The target is a bacterial 4-hydroxybenzoyl-CoA thioesterase: MWEGTLPPCMIYDHLFRVRYAETDQMGVAHHAVYLVWFEMARVEWIRALGFPWGDIEASGYAQAVHQTHLNYRRPARFDQLLVMRVALVEMRGPRMRFGYRLHDAADFDQHSDDAETLSFGSIELVWVTRDGRPTRLPKDHPANTMFASMPAHPDWDA

The starting nanobody, numbered sequentially along its chain: QVQLVESGGGLVQAGGSLRLSCAASGRTSIPPTMAWFRQAPGKEREFVAAVAYSGKTYYADSVKGRFTISRDNAKNTVFLQMNSLKPEDTAVYYCAAGMVPVEEITVETALYWGQGTQVTVSS

Modelled complex:
Amino acid sequence: MWEGTLPPCMIYDHLFRVRYAETDQMGVAHHAVYLVWFEMARVEWIRALGFPWGDIEASGYAQAVHQTHLNYRRPARFDQLLVMRVALVEMRGPRMRFGYRLHDAADFDQHSDDAETLSFGSIELVWVTRDGRPTRLPKDHPANTMFASMPAHPDWDA
Amino acid sequence: QVQLVESGGGLVQAGGSLRLSCAASGRTSIPPTMAWFRQAPGKEREFVAAVAYSGKTYYADSVKGRFTISRDNAKNTVFLQMNSLKPEDTAVYYCAAGMVPVEEITVETALYWGQGTQVTVSS
């Protein structure tokens, strides 16, 4: 059992299974599908935080992907049960950066960091207006208040 | 693991008010949804209210308008303000936390539970 004050940051664990359509001729998940998995984890993270993406968009703000970084260590295969961990690395001005760590669910324990990391990466997104111009969330926007209260995980940067 | 510790339970007369607190601590991140459940003698544990990290709330119909859930993210604490209490609100109240949205937290989806605090409402 642990003691002490938890950090207020949120690490979100997204459980999913590799689908047949996601594998390539070599029998492993295609390198491009990891971006889809990153997006899925981020979307579900924000939903669980209580601010579904549709509500943010209804307020006039969207995000565009600016940069992606991916590192592949071990392949993922059809029907493998995986956990994608996602955390906020940084939010600065119009930019948000998320870090990701992928694990086999059979090896994963939320309690420890001992599970082998199969792949990891980061995505930087830019807040944009509906017409695509870079912007930032107003400081009093409820989503901004939420994100600003979270500590960053800079060691999760790819 | 997250440890949840409830406080603020007690005996109160019908029509009265009580405020429950739940402090979260541990070595890992707190799940984004915190909730209150309750269990009366001989009954199954039932959902009362939930609050997301964002402050979004969700209530059981039986308590809507009478109970208010809130949280202080800086202190990792969730509160349940219970007004207009009725004898049927008598139960052990449990703090819980989970990774699902407030509308989806159940006895089955909650990851962490407190030990409970007794609330008794006398007529």
């Amino acid at each position: 059992m642990w003691e002490g004050t938890l950090p207020p940051c949120m690490i979100y664990d997204h459980l999913f299974r590799v689908r047949y359509a996601e594998t390539d001729q070599m029998g492993v998940a295609h390198h491009a599908v990891y971006l889809v998995w990153f997006e899925m984890a981020r979307v579900e993270w924000i939903r669980a935080l209580g601010f579904p993406w549709g509500d943010i968009e209804a307020s006039g703000y969207a995000q565009a992907v600016h940069q992606t970084h991916l590192n592949y260590r071990r392949p993922a295969r059809f029907d493998q049960l995986l956990v994608m961990r996602v955390a906020l690395v940084e939010m600065r001005g119009p930019r948000m950066r998320f870090g990701y760590r992928l694990h086999d669910a059979a090896d994963f324990d939320q309690h420890s960091d001992d599970a082998e990391t199969l792949s990891f990466g980061s995505i930087e997104l830019v807040w944009v207006t509906r017409d695509g111009r870079p912007t930032r969330l107003p400081k009093d926007h409820p989503a901004n208040t939420m994100f600003a209260s979270m500590p960053a995980h800079p060691d999760w940067d790819a | 693991q997250v440890q949840l510790v409830e406080s603020g339970g007690g005996l109160v007369q019908a029509g009265g008010s009580l405020r429950l607190s739940c402090a979260a601590s541990g070595r890992t991140s707190i799940p984004p949804t915190m909730a209150w459940f309750r269990q009366a003698p001989g009954k199954e544990r039932e959902f009362v209210a939930a609050v997301a990290y964002s402050g979004k709330t969700y209530y059981a119909d039986s308590v809507k308008g009478r109970f208010t859930i809130s949280r202080d993210n800086a202190k990792n604490t969730v509160f349940l303000q219970m007004n207009s209490l009725k004898p049927e609100d008598t139960a052990v109240y449990y703090c819980a936390a989970g990774m699902v949205p407030v509308e989806e937290i159940t006895v089955e989806t909650a990851l962490y539970w407190g030990q409970g605090t007794q609330v008794t409402v006398s007529s």

All structures and binding effects here are computed and would need testing at the bench.

## Mutant 1: I30D and P101L

I30D puts a charge into CDR1, and P101L frees the CDR3 backbone. The starting design has no reliable placement on the target, so neither old residue has known partners. In this variant, predicted recognition is poorer. Its placement is also uncertain, and the start remains the working design.

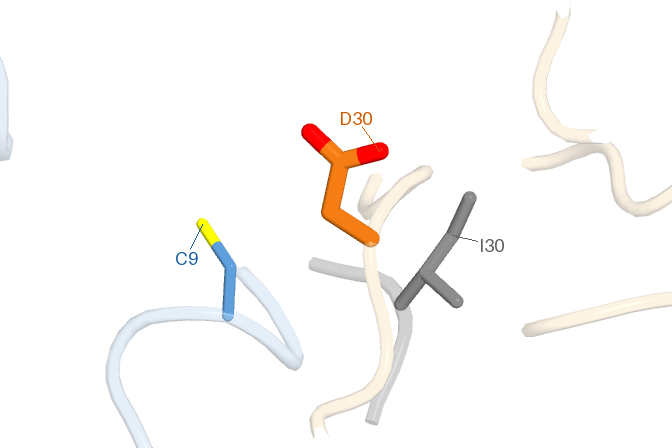
I30D near target C9, with the old binder laid onto the new pose; old side chains are gray, new ones orange and target residues blue. Only one of the repeated predictions is pictured each time, with dashes for its possible hydrogen bonds; some don't hold up in repeat predictions, and the text doesn't count them.

## Mutant 2: Y53Q

Y53Q trades a CDR2 aromatic ring, with no assignable contacts, for a flexible amide. Modelled binding drops. Without a trustworthy pose, we cannot say why.

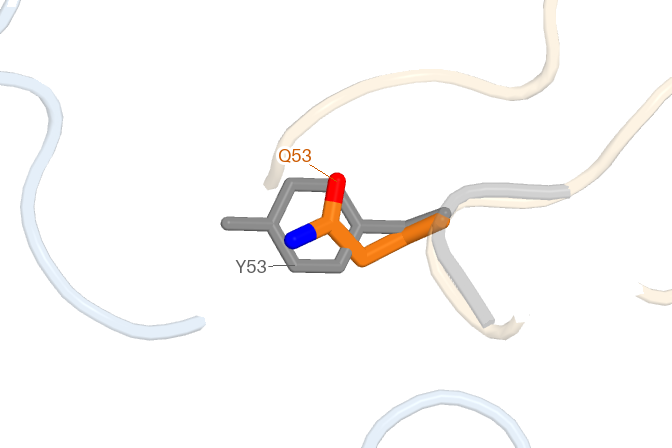
Y53Q, with the old binder laid onto the new pose and no target residue close enough to draw.

## Mutant 3: R27E and A52P

R27E reverses a CDR1 charge and A52P constrains CDR2, both at positions with unknown partners. The prediction is a setback. No clear interface forms to distinguish their effects.

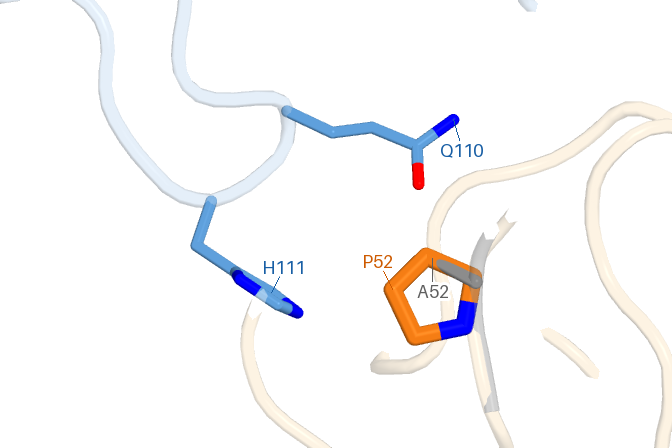
A52P near target Q110 and H111, with the old binder laid onto the new pose.

## Mutant 4: M99Y and P101Y

Tyrosines replace a methionine and a proline in CDR3, neither yet placed against the target. Recognition is predicted to be poorer. The added aromatic surface yields no dependable docking.

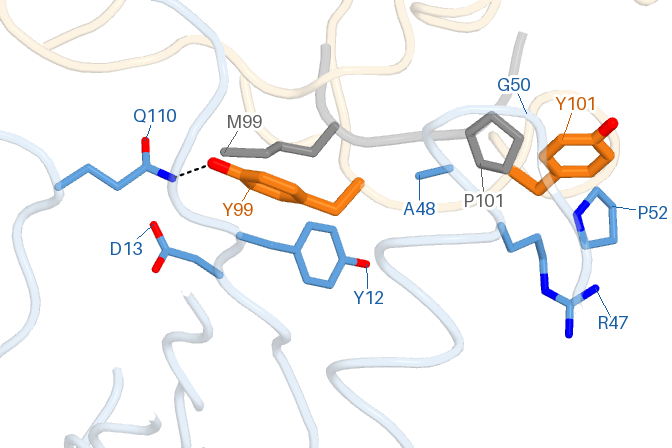
M99Y and P101Y, shown with target Y12, D13, R47 and A48.

## Mutant 5: T28V and A52P

T28V swaps a CDR1 hydroxyl for a methyl, alongside the CDR2 proline, again with no old contacts to consult. Binding falls in the model, and the pose stays unresolved. Both A52P mutants fare worse, but neither isolates the proline.

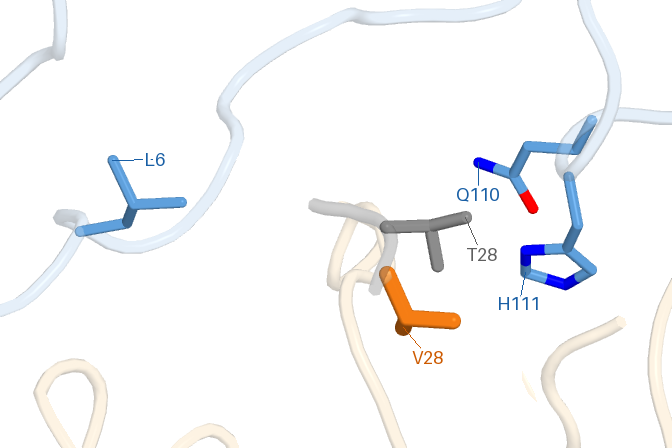
T28V, shown with target L6, Q110 and H111.

## Mutant 6: R27Y and Y53N

CDR1 exchanges a charge for a ring, while CDR2 exchanges a ring for a small amide. Neither old residue has established partners. The computed result is a step back, with no settled interface to explain it.

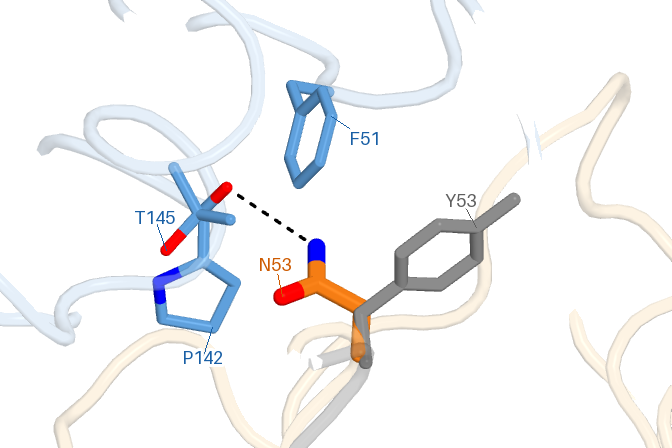
Y53N near target F51, P142 and T145, with the old binder laid onto the new pose.

## Mutant 7: G26L and V100N

G26L adds bulk to CDR1 and V100N makes CDR3 more polar, at positions whose contacts are undefined. Predicted recognition weakens. The docking remains ambiguous, and we keep the starting sequence.

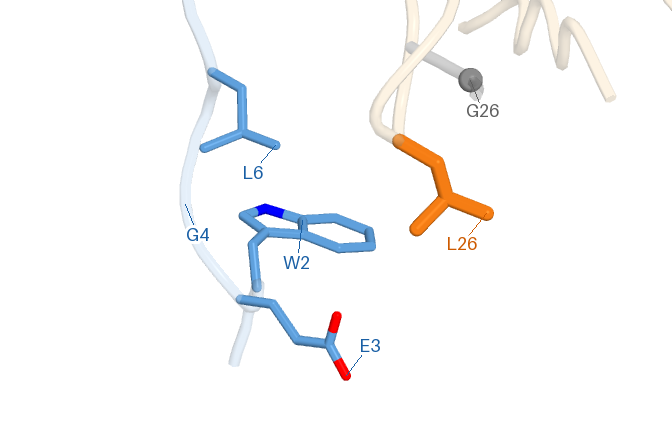
G26L, shown with target W2, E3, G4 and L6.

## Mutant 8: S29F and Y112P

S29F adds a ring to CDR1, while Y112P removes one at the end of CDR3. Neither old residue has identifiable partners. Modelled binding rises sharply, and this becomes the working design.

There is now a credible pose. F29 only grazes target C9 and Q110, and P112 makes no lasting contact, which hardly explains so large a gain. One or both may favor loop shapes that let other residues engage, but we cannot separate them.

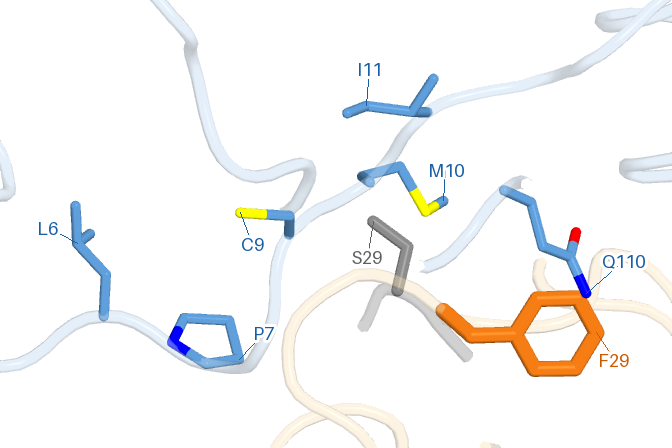
S29F, shown with target L6, P7, C9, M10, I11 and Q110.

## Mutant 9: A52K and V100Y

Both mutations enlarge small residues at the interface. In CDR2, A52 brushes target A48, L49 and G50, and in CDR3, V100 brushes A48. The prediction is a major setback. The defined pose is lost, perhaps because this helix end leaves too little room for lysine, tyrosine or both.

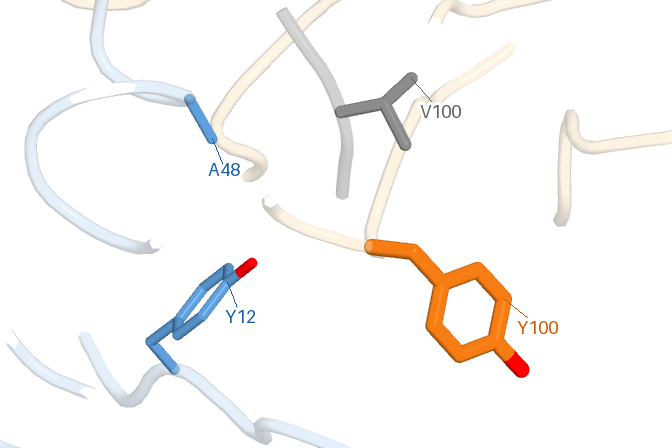
V100Y near target Y12 and A48, with the variant laid onto the earlier pose.

## Mutant 10: S54G

This mutation removes a CDR2 side chain. S54 lies against target G50 and hydrogen-bonds to the L49 backbone through both its own backbone and its hydroxyl. Predicted recognition is far poorer, and the placement becomes unreliable. Backbone carbonyls at a helix end often need a donor, so losing the hydroxyl is a plausible cause, though glycine may also loosen the loop.

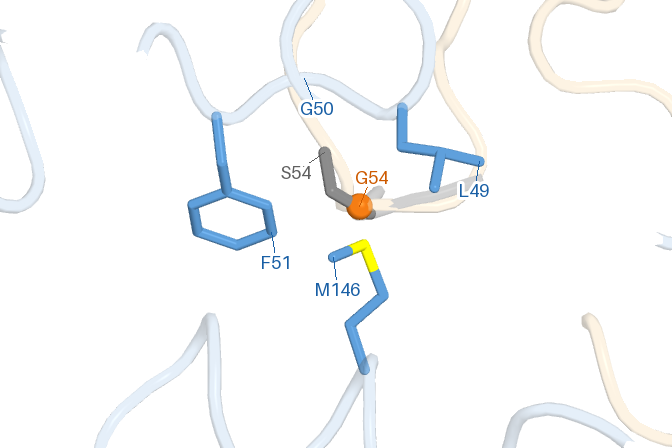
S54G, shown with target L49, G50, F51 and M146.

## Mutant 11: M99A and V100W

One CDR3 residue shrinks while its neighbor grows. M99 rests against target Y12 and hydrogen-bonds to it through the binder's backbone, while V100 skims A48. Computed binding drops steeply, leaving no dependable pose. Alanine may cover Y12 too poorly, or tryptophan may crowd the helix.

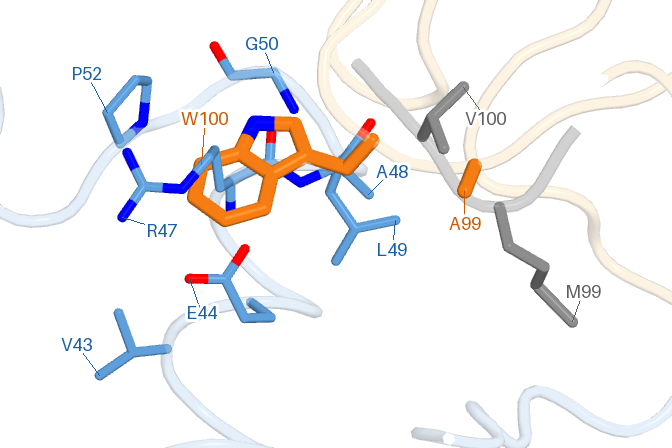
V100W and M99A near target E44, R47 and A48, with the variant laid onto the earlier pose.

## Mutant 12: Y53H and V100I

Y53H shrinks a ring that now nestles among target M10, L49, M146 and M150 and hydrogen-bonds to the side chain and backbone of S149. V100I slightly enlarges the residue beside target A48. The predicted outcome is a severe setback, with no clear docking. I suspect histidine, being shorter and more polar, cannot both fill the hydrophobic patch and reach S149, although V100I may contribute.

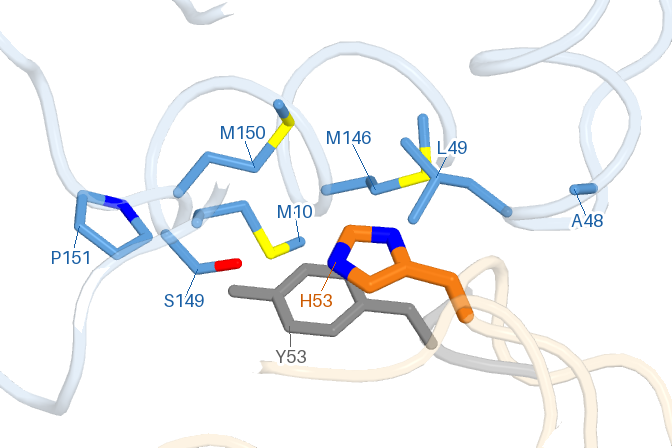
Y53H near target M10, L49, M146, S149 and M150, with the variant laid onto the earlier pose.

## Mutant 13: S54L

Leucine replaces the serine that hydrogen-bonds to target L49 and sits against G50. Recognition is predicted to be much poorer, and the pose no longer holds. Smaller and larger replacements have now both lost ground, which points to the hydroxyl that neither supplies.

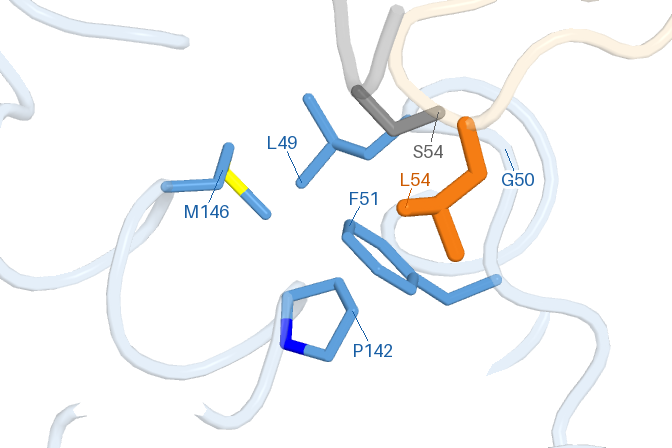
S54L, shown with target L49, G50, F51, P142 and M146.

## Mutant 14: R27I and Y53V

Branched hydrophobic residues replace R27, which only glances off target P8, and Y53, which spans the methionine-rich patch and S149. Binding falls heavily in the model, and the placement is again uncertain. Valine lacks tyrosine's reach and hydroxyl, making Y53V the likelier cause, though R27I is not excluded.

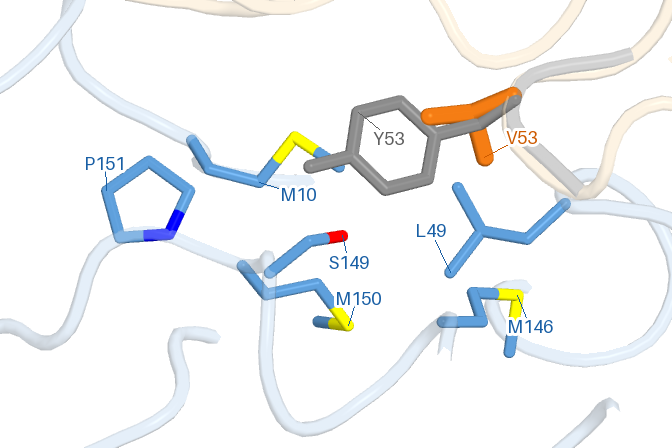
Y53V near target M10, L49, M146, S149 and M150, with the variant laid onto the earlier pose.

## Mutant 15: G26S

G26S adds a small side chain to a CDR1 residue with no persistent target contact. The prediction is a large setback, with loss of the defined pose. Contacts do not explain this, but glycine may permit a backbone turn that the loop needs.

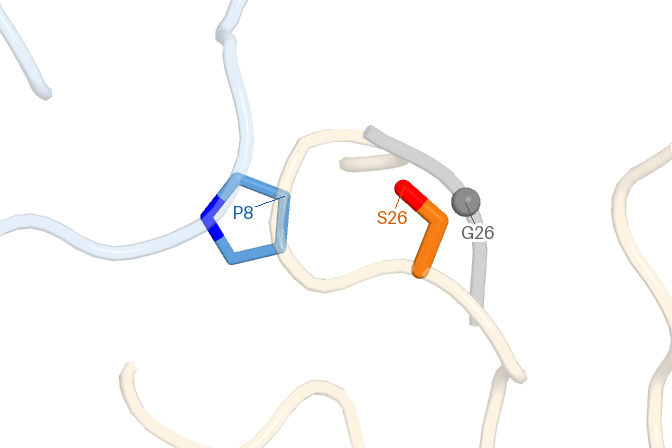
G26S near target P8, with the variant laid onto the earlier pose.

## Mutant 16: K56R and M99N

K56R keeps the positive charge of a CDR2 residue that just reaches target G50. M99N shortens the CDR3 residue that leans on target Y12 and makes it polar. Predicted recognition is far better, and both mutations join the working design.

R56 now sits firmly against G50, while N99 retains the packing and backbone hydrogen bond with Y12. Elsewhere, binder V2 and I30 lose their packing against target H111 and C9, respectively. Arginine's broad, flat end may suit the exposed backbone at G50, but the gain belongs to the pair. The Y12 contact evidently does not require methionine.

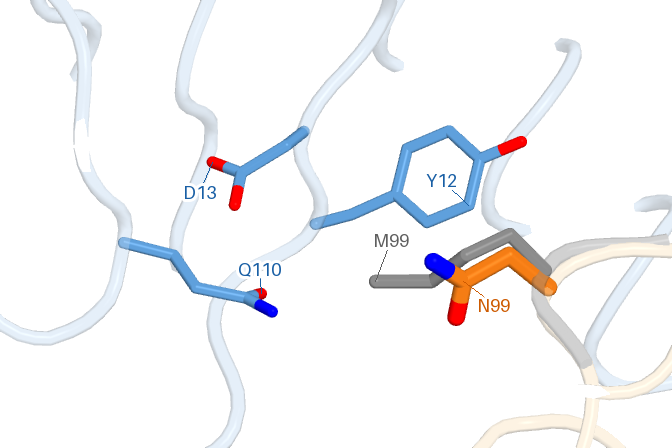
M99N, shown with target Y12, D13 and Q110.

## Mutant 17: T33V

T33V keeps a CDR1 residue's shape but removes the hydroxyl that hydrogen-bonds to the backbone of target A48. Modelled binding rises, and the mutation is kept.

V33 makes only light contact with A48, but binder R56 gains a salt bridge to target D55. A small shift in seating may allow that pairing and more than repay the lost hydrogen bond.

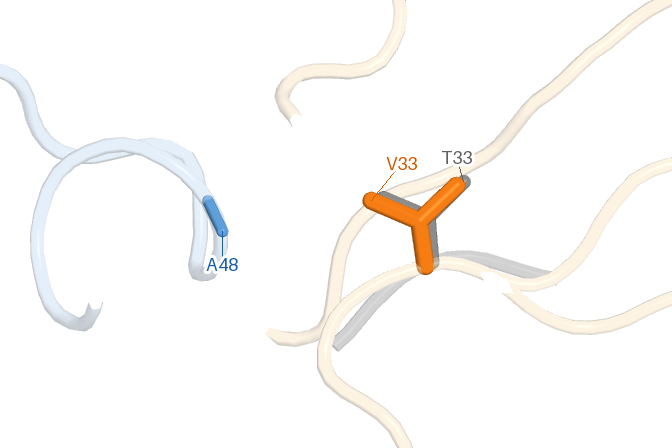
T33V, shown with target A48.

## The final design

The best design overall carries S29F, T33V, K56R, M99N and Y112P. It has a well-defined modelled interface and is predicted to bind far better than the start.

Its sequence is: QVQLVESGGGLVQAGGSLRLSCAASGRTFIPPVMAWFRQAPGKEREFVAAVAYSGRTYYADSVKGRFTISRDNAKNTVFLQMNSLKPEDTAVYYCAAGNVPVEEITVETALPWGQGTQVTVSS

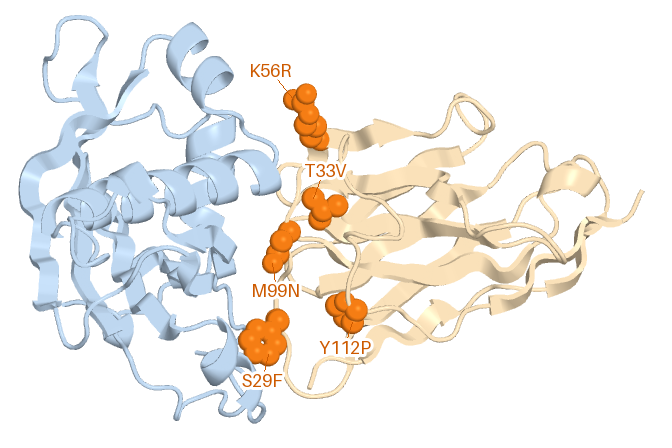
The final complex, with the target pale blue, the binder pale orange and side chains that differ from the start as orange spheres.

## What this target wants

The predictions favor a CDR2 with tyrosine at 53, covering target M10, L49, M146 and M150 while hydrogen-bonding to S149. They also favor serine at 54, whose hydroxyl meets the backbone of target L49 and G50, and arginine at 56, lying over G50 and pairing with D55.

CDR1 follows the target's N-terminal loop. Binder T28 and I30 make backbone hydrogen bonds with C9, R27 meets L6, F29 rests on C9, and I30 contacts P8, M10 and P151. Compact nonpolar residues appear to suit the helix around target A48, with binder P32 and P101 against it and valine preferred to threonine at 33. Binder N99 holds target Y12. F29 with P112, and R56 with N99, are supported only as pairs.

The predictions argue against replacing binder G26, Y53 or S54. Extra bulk at 52 or 100 also looks risky, although those changes always came with another mutation.